# Side-chain swaps in an antibody Fv against a DUF4174 protein

The target is a DUF4174 domain-containing protein from Polaribacter.

Target sequence (residues cited without a prefix): MVFIGQNIEKHQWKHRVLLIFTDDKNADDFKDQIKVLSKEKEGLVERKLGVYQFTKNDFRVDFNEVWTSSNSLHRKYVNINDSFKVLLLGLDGGVKLEQNKVLSLEKLFTIIDGMPMRRSELKRKN

Starting Fv (heavy chain H: and light chain L:, each numbered sequentially): VH: QVQLQESGPGLVKPSQTLSLTCSFSGFSLSDESRAVGWIRQPSGKGLEWLAHIDYRDDKYYNPSLKSRLTISKDTSKNQVSLKITSVTAADTAVYFCARLRKEGYEIDSWGQGTLVTVSS VL: DIQMTQSTSSLSASVGDRVTITCRASQSIKFALNWYQQKPGKAVKLLIYWADNLQSGVPSRFSGSGSGTDYTLTISSLQQEDFATYFCQQGESDPITFGQGTKLEIK

Computed backbone of the complex, before any changes:
Amino acid sequence: MVFIGQNIEKHQWKHRVLLIFTDDKNADDFKDQIKVLSKEKEGLVERKLGVYQFTKNDFRVDFNEVWTSSNSLHRKYVNINDSFKVLLLGLDGGVKLEQNKVLSLEKLFTIIDGMPMRRSELKRKN
Amino acid sequence: QVQLQESGPGLVKPSQTLSLTCSFSGFSLSDESRAVGWIRQPSGKGLEWLAHIDYRDDKYYNPSLKSRLTISKDTSKNQVSLKITSVTAADTAVYFCARLRKEGYEIDSWGQGTLVTVSS
Amino acid sequence: DIQMTQSTSSLSASVGDRVTITCRASQSIKFALNWYQQKPGKAVKLLIYWADNLQSGVPSRFSGSGSGTDYTLTISSLQQEDFATYFCQQGESDPITFGQGTKLEIK
């Protein structure tokens, strides 16, 4: 029921969402996470997965070069001691997974491909 | 906050039908990501999944027991029921109601369990 | 059906010990492995989901690892409240199946 930015995003999400939080855009775990995802951009799109990257002060969507000022989501999901965090939200906006380490592409796709709505998407293609 | 409570007969004679009801609170089966089901545990033995039902009334049964099982729900009462026909002593177990997520089948809430004994 | 094997049915340990419980699937379950704790008189509790993700409210001394067919639950420093039976469960395919359980007893 609770979702990110209630007044900004009132309607159900059209995409599955991967949220990536870092204290430092140059941190190794952050760079590794982006590198992992960049290898399979088409696979992300086919699975309707939006990627949102956050620092304390700004964010960017997918792999765009431009960062936009914002700090509302970082404070909601990140504890003081967390330097890196990844969350996966389903189409219903519910948190499906949360961790403080790089999420491998294999694990990410395994989780998404097991979702009921994803299984329905795959059946419709045939 | 989430609670599940099993209700059952305690004692059932062989060849009869075992009926179980799960009453739950703190969530609803209208939640598309959730299902409610039944797991049993014979004394000193492992856990066996029996069946579960989701918000669309899709029903999933353990294939080894499918011919004897019927699961149903009443969403307005927050209840899920299971019937097991033609019981034998092998059906003696503690029966748990459980809430599971449809992705990965993690069971994030369990009832306390109710003992059912099948005895002539 | 995917068979889940916990080769150790009973394990003795002392408070403060590092304890490892293993679970093997008869075929790859691709991280779809959950761990549970069962104590007499209490509701069963989910500890770990998707092999290594800690459930909210579970102490950080619990951790999971593994992929493919082999999975491990670790308790880094055993506490008195951790004496219980631990089950693994696969969520890759129907029917949902469990390991036989590992009872952790005080030495």

All structures and outcomes here are computed predictions, and none has been measured.

## H:Val36Tyr + L:Asn53Ala

The template, meaning the best design so far, is initially the starting Fv. Its H:Val36, in CDR-H1, makes no lasting target contact. L:Asn53, in CDR-L2, rests against Leu97 and hydrogen-bonds to Gln99, Lys107 and the Glu98 backbone.

The pair leaves predicted affinity about as it is, and the template stays. H:Tyr36 makes no lasting contact either, and L:Ala53 only grazes the target. New contacts elsewhere may offset the lost bonds: H:Ser33 hydrogen-bonds to Asp92, H:Lys102 forms a backbone hydrogen bond with Lys96, and L:Asp52 leans on Lys101.

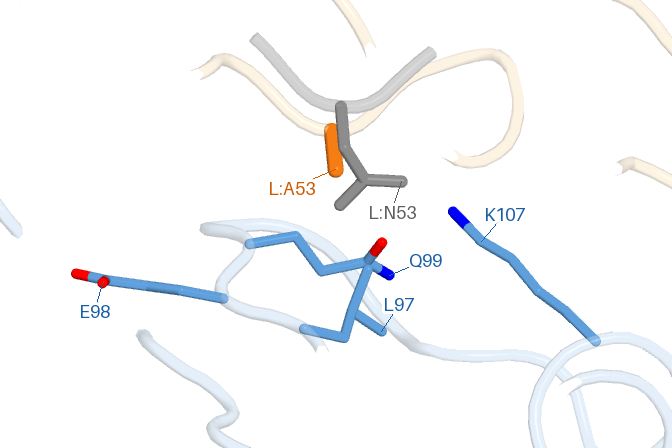
L:Asn53Ala beside Leu97, Glu98, Gln99 and Lys107, with the old side chain gray, the new one orange and target residues blue. Each close-up shows one of several predicted models, with close polar atoms joined by dashes; a bond that most other predictions lack is treated as absent in the text.

## L:Tyr49Arg + L:Asn53Tyr

The framework residue L:Tyr49 brushes Lys96, Leu97 and Glu98, on the same target strand that L:Asn53 engages.

These swaps probably impair binding severely, according to the prediction, and are dropped. The mutant has no reliable placement on the target. Arginine may be repelled by Lys96, or tyrosine may be too large for position 53, and the effects cannot be separated.

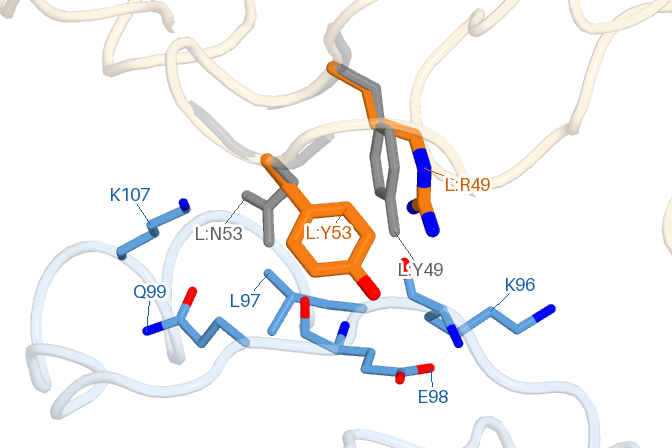
L:Tyr49Arg + L:Asn53Tyr overlaid on the template's pose, with Lys96, Leu97, Glu98, Gln99 and Lys107.

## H:Ser33Trp + L:Asn53Tyr

Tyrosine again replaces the hydrogen-bonding L:Asn53, while tryptophan replaces H:Ser33, a CDR-H1 residue in faint contact with Asp92 and Lys96.

For this pair, the computed binding verdict is strongly unfavorable, and the template stands. No dependable complex emerges. Both swaps add bulk at the target surface, though suspicion falls on the tyrosine shared with the previous mutant.

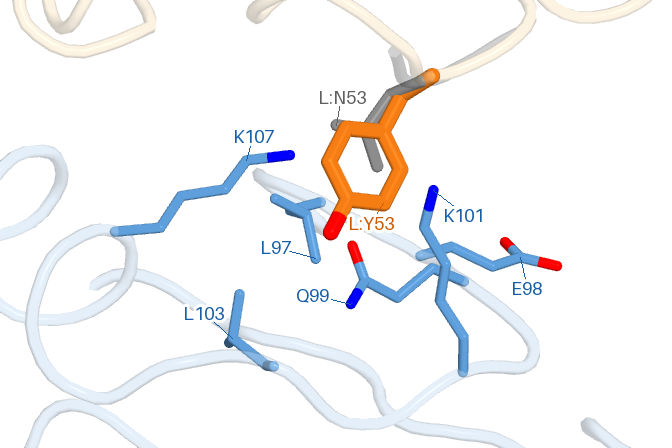
L:Asn53Tyr overlaid on the template's pose, with Leu97, Glu98, Gln99, Lys101, Leu103 and Lys107.

## L:Phe31Val + L:Asn53Phe

L:Phe31, in CDR-L1, lies against Glu106 and Lys107 on a target helix. This mutant removes that ring and installs another in place of the L:Asn53 amide.

The change greatly weakens predicted affinity and is not kept. The binding geometry is unresolved. Phenylalanine lacks tyrosine's hydroxyl, which suggests that ring size is the difficulty at position 53, although valine may also cover the helix poorly.

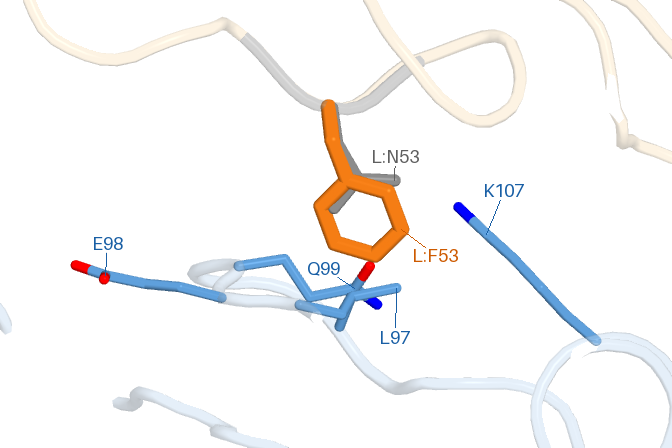
L:Asn53Phe overlaid on the template's pose, with Leu97, Glu98, Gln99 and Lys107.

## L:Trp50Gln + L:Asp52Glu

Both positions belong to CDR-L2. L:Trp50 sits against Ile111 and makes a backbone hydrogen bond with Lys107, while L:Asp52 forms salt bridges with Lys101 and Lys107.

As modelled, these swaps probably do great harm to binding, so the template is retained. The new contacts cannot be assigned with confidence. Glutamine gives up a broad nonpolar face, and glutamate keeps the charge but extends it by a methylene group. Either could disturb the fit around Lys107.

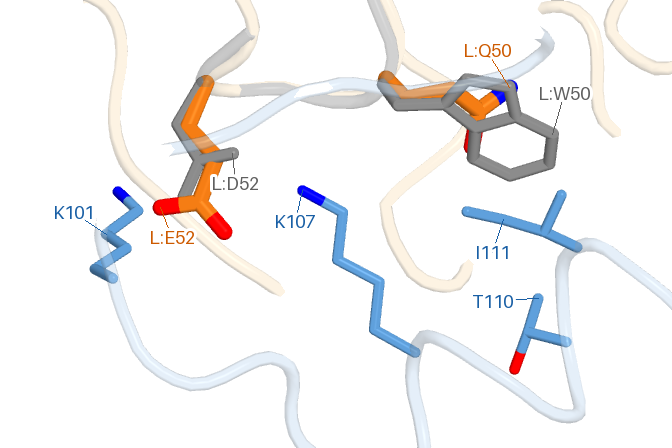
L:Trp50Gln + L:Asp52Glu overlaid on the template's pose, with Lys101, Lys107, Thr110 and Ile111.

## H:Glu103Asp + L:Asn53Tyr

H:Glu103, in CDR-H3, nestles against Lys96, Met115 and Pro116 and forms a salt bridge with that lysine. It is shortened here, while the strand-binding L:Asn53 becomes tyrosine.

The predicted verdict on binding is sharply unfavorable, and neither swap is adopted. Again the Fv finds no convincing position. Aspartate may fall short of Lys96, but the tyrosine could be explanation enough, since every mutant with a ring at position 53 has fared badly.

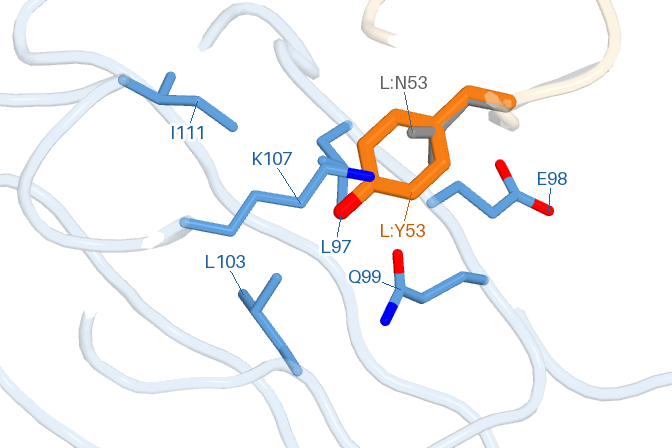
L:Asn53Tyr overlaid on the template's pose, with Leu97, Glu98, Gln99, Leu103, Lys107 and Ile111.

## L:Asn53Ala + L:Asp94Leu

Alanine removes the L:Asn53 amide that bonds to Glu98, Gln99 and Lys107. Leucine replaces L:Asp94, a CDR-L3 residue with no persistent target contact.

This combination improves predicted affinity and becomes the template. L:Ala53 only skims the target, L:Leu94 remains unengaged, and L:Trp50 gains packing against Leu97. A small residue at position 53 may let the tryptophan settle onto the strand. However, the same alanine brings no gain alongside H:Val36Tyr, so L:Leu94 may contribute in a way the contacts do not reveal.

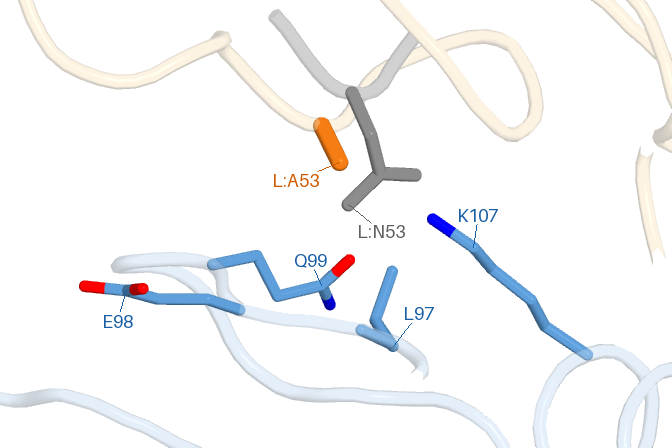
L:Asn53Ala with Leu97, Glu98, Gln99 and Lys107.

## H:Glu32Ser + H:Arg101Leu

In the new template, H:Glu32 of CDR-H1 lies against Trp13. H:Arg101 of CDR-H3 runs alongside Lys96 and hydrogen-bonds to the Val95 backbone.

The swaps probably make little difference to modelled binding and are not carried forward. H:Ser32 just reaches Asp92, and H:Leu101 has no stable partner. Either the lost contacts matter little, or their loss is balanced by removing a positive charge near Lys96.

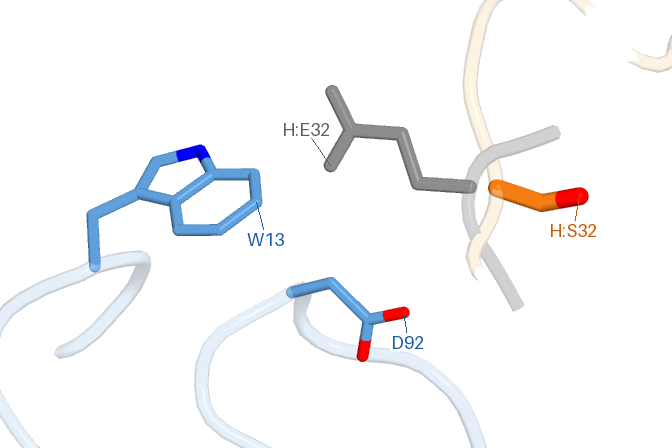
H:Glu32Ser with Trp13 and Asp92.

## L:Phe31Tyr + L:Leu54Asn

L:Phe31 now covers Glu106, Lys107 and Thr110, while L:Leu54 of CDR-L2 makes only glancing contact with Glu98.

Here the computed binding verdict is neutral, and the template is unchanged. L:Tyr31 still lies against Glu106 and Lys107 and adds a hydrogen bond to Glu106. L:Asn54 stays peripheral, and L:Asp52 gains a backbone hydrogen bond with Lys101. The new bonds may yield little because they replace bonds to water.

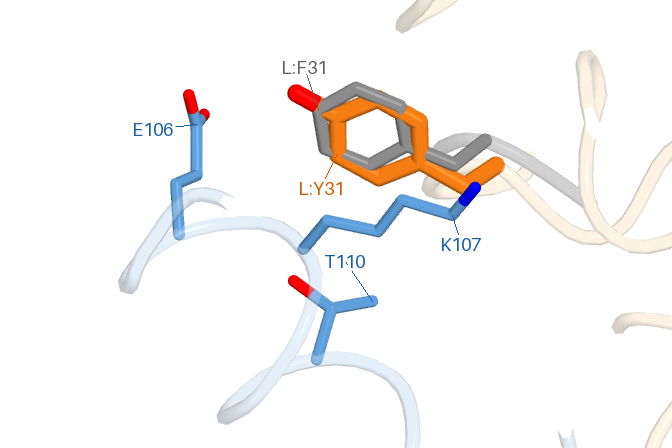
L:Phe31Tyr with Glu106, Lys107 and Thr110.

## H:Glu32Gly + H:Glu106Gly

Glycine replaces two heavy-chain glutamates: H:Glu32, which rests on Trp13, and H:Glu106 of CDR-H3, which grazes Lys96.

Together they improve predicted affinity, and this mutant becomes the template. H:Gly32 brushes Asp92 and H:Gly106 holds no contact, so new interactions do not explain the gain. Less negative charge near Asp92, or greater backbone freedom in the loops, may be responsible.

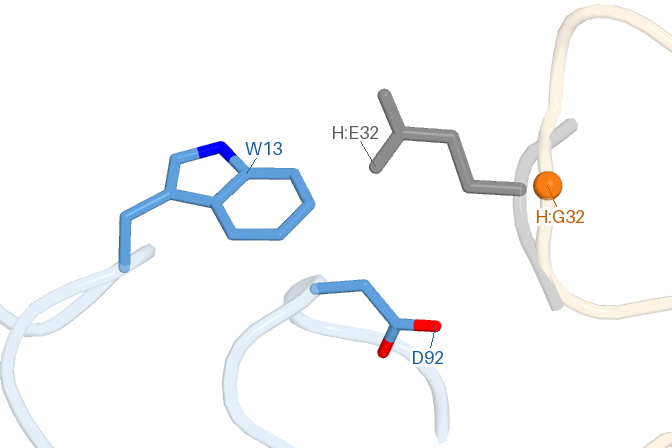
H:Glu32Gly with Trp13 and Asp92.

## H:Glu103Asn + L:Phe31Asp

H:Glu103 lies against Lys96 and Met115 and retains its salt bridge to Lys96. L:Phe31 spans Glu106, Lys107 and Thr110.

This pair is expected to impair binding heavily and is discarded. The Fv adopts a different pose, in which H:Asn103 contacts Asp29 and Phe84 and hydrogen-bonds to Asp29 and the Asn100 backbone, while L:Asp31 forms a salt bridge with Lys101. Losing both an ion pair and an aromatic contact plausibly undoes the original arrangement, and the new contacts appear to be poor substitutes.

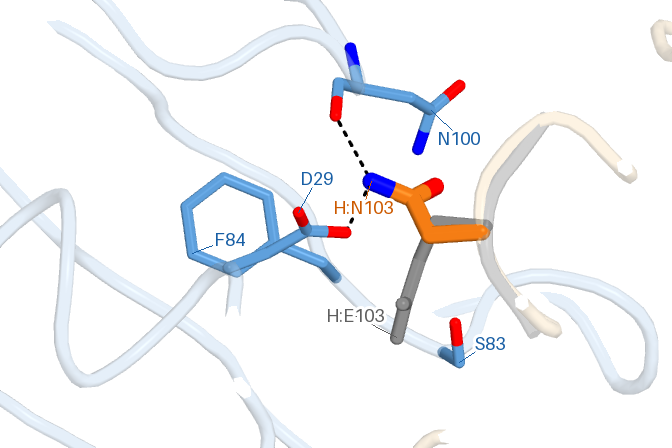
H:Glu103Asn with Asp29, Ser83, Phe84 and Asn100, with the template overlaid on the mutant's pose.

## H:Arg101Gly + L:Lys30Arg

In this template H:Arg101 only skims Val95 and Lys96, and L:Lys30 of CDR-L1 just reaches Thr110.

For these swaps, the predicted binding verdict is strongly unfavorable, and the template holds. No trustworthy pose results, a loss that such light contacts do not explain. Since leucine is tolerated at position 101 in an earlier mutant, glycine may loosen CDR-H3 too much, though L:Arg30 cannot be excluded.

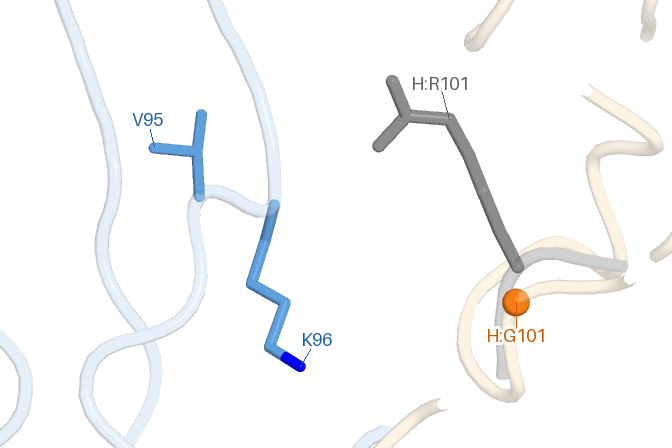
H:Arg101Gly with Val95 and Lys96.

## H:Gly32His + H:Lys102Glu

H:Gly32 makes marginal contact with Asp92, and H:Lys102 of CDR-H3 brushes Asp92 and Pro116.

The swaps raise predicted affinity, and both enter the template. H:His32 settles against Trp13, and H:Glu102 against Pro116. Histidine may recover the Trp13 contact of the original glutamate without its negative charge, while the new glutamate may fit more closely against the proline ring. Their separate contributions are unknown.

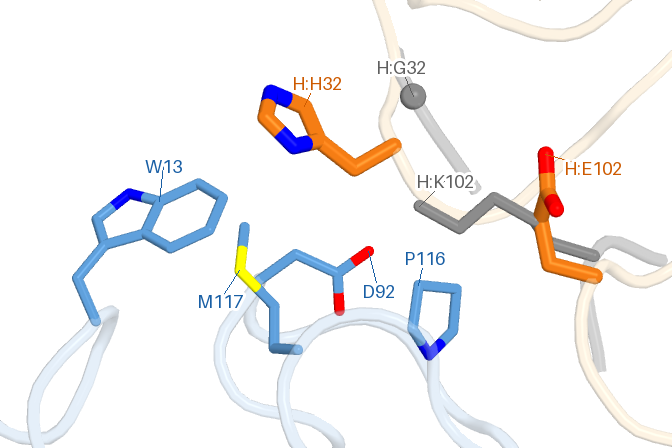
H:Gly32His + H:Lys102Glu with Trp13, Asp92, Pro116 and Met117.

## H:Arg101Gly + L:Phe31Gly

Glycine replaces H:Arg101, still in light contact with Val95 and Lys96, and L:Phe31, which rests on Glu106 and Lys107.

By the prediction, this probably weakens binding drastically, and the template is kept. The mutant cannot be placed reliably. Removing the ring likely uncovers the helix, and glycine at position 101 may again unsettle CDR-H3.

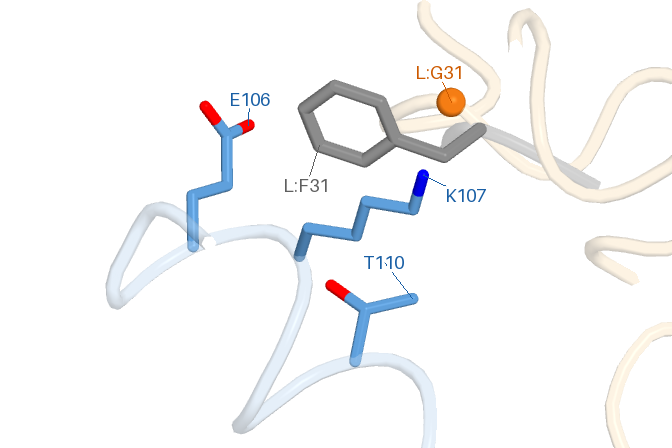
L:Phe31Gly with Glu106, Lys107 and Thr110.

## The highest-ranked design

The best design carries H:Glu32His + H:Lys102Glu + H:Glu106Gly + L:Asn53Ala + L:Asp94Leu. Its predicted binding ranks far above that of the starting Fv, and its interface is modelled with confidence.

Its sequence: VH: QVQLQESGPGLVKPSQTLSLTCSFSGFSLSDHSRAVGWIRQPSGKGLEWLAHIDYRDDKYYNPSLKSRLTISKDTSKNQVSLKITSVTAADTAVYFCARLREEGYGIDSWGQGTLVTVSS VL: DIQMTQSTSSLSASVGDRVTITCRASQSIKFALNWYQQKPGKAVKLLIYWADALQSGVPSRFSGSGSGTDYTLTISSLQQEDFATYFCQQGESLPITFGQGTKLEIK

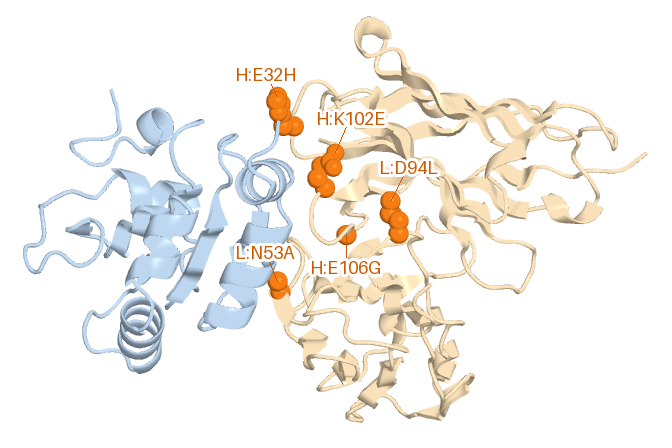
The whole complex, with the target pale blue, the Fv pale orange and side chains that differ from the start as orange spheres.

## What the target wants from a binder

The predictions favor acidic side chains facing the target's lysines, with aromatic rings covering the adjoining strand and helix. In the light chain, L:Asp52 pairs with Lys101 and Lys107, L:Trp50 spans Leu97 and Ile111, and L:Tyr49 rests on Leu97 while bonding to the Glu98 backbone. Phenylalanine or tyrosine suits L:31, over Glu106 and Lys107, and a small side chain suits L:53.

In the heavy chain, the favored arrangement sets H:Glu103 against Lys96 and Met115, H:Glu102 against Pro116 and H:His32 against Trp13. H:Gly106 and L:Leu94 accompany predicted gains without steady contacts of their own.

The predictions argue against a ring at L:53, loss of the ring at L:31, glycine at H:101, shorter side chains at H:103, and replacing L:Trp50 and L:Asp52 together. Because every mutant combines two swaps, the firmest warnings are those that recur with different partners, above all aromatic bulk at L:53.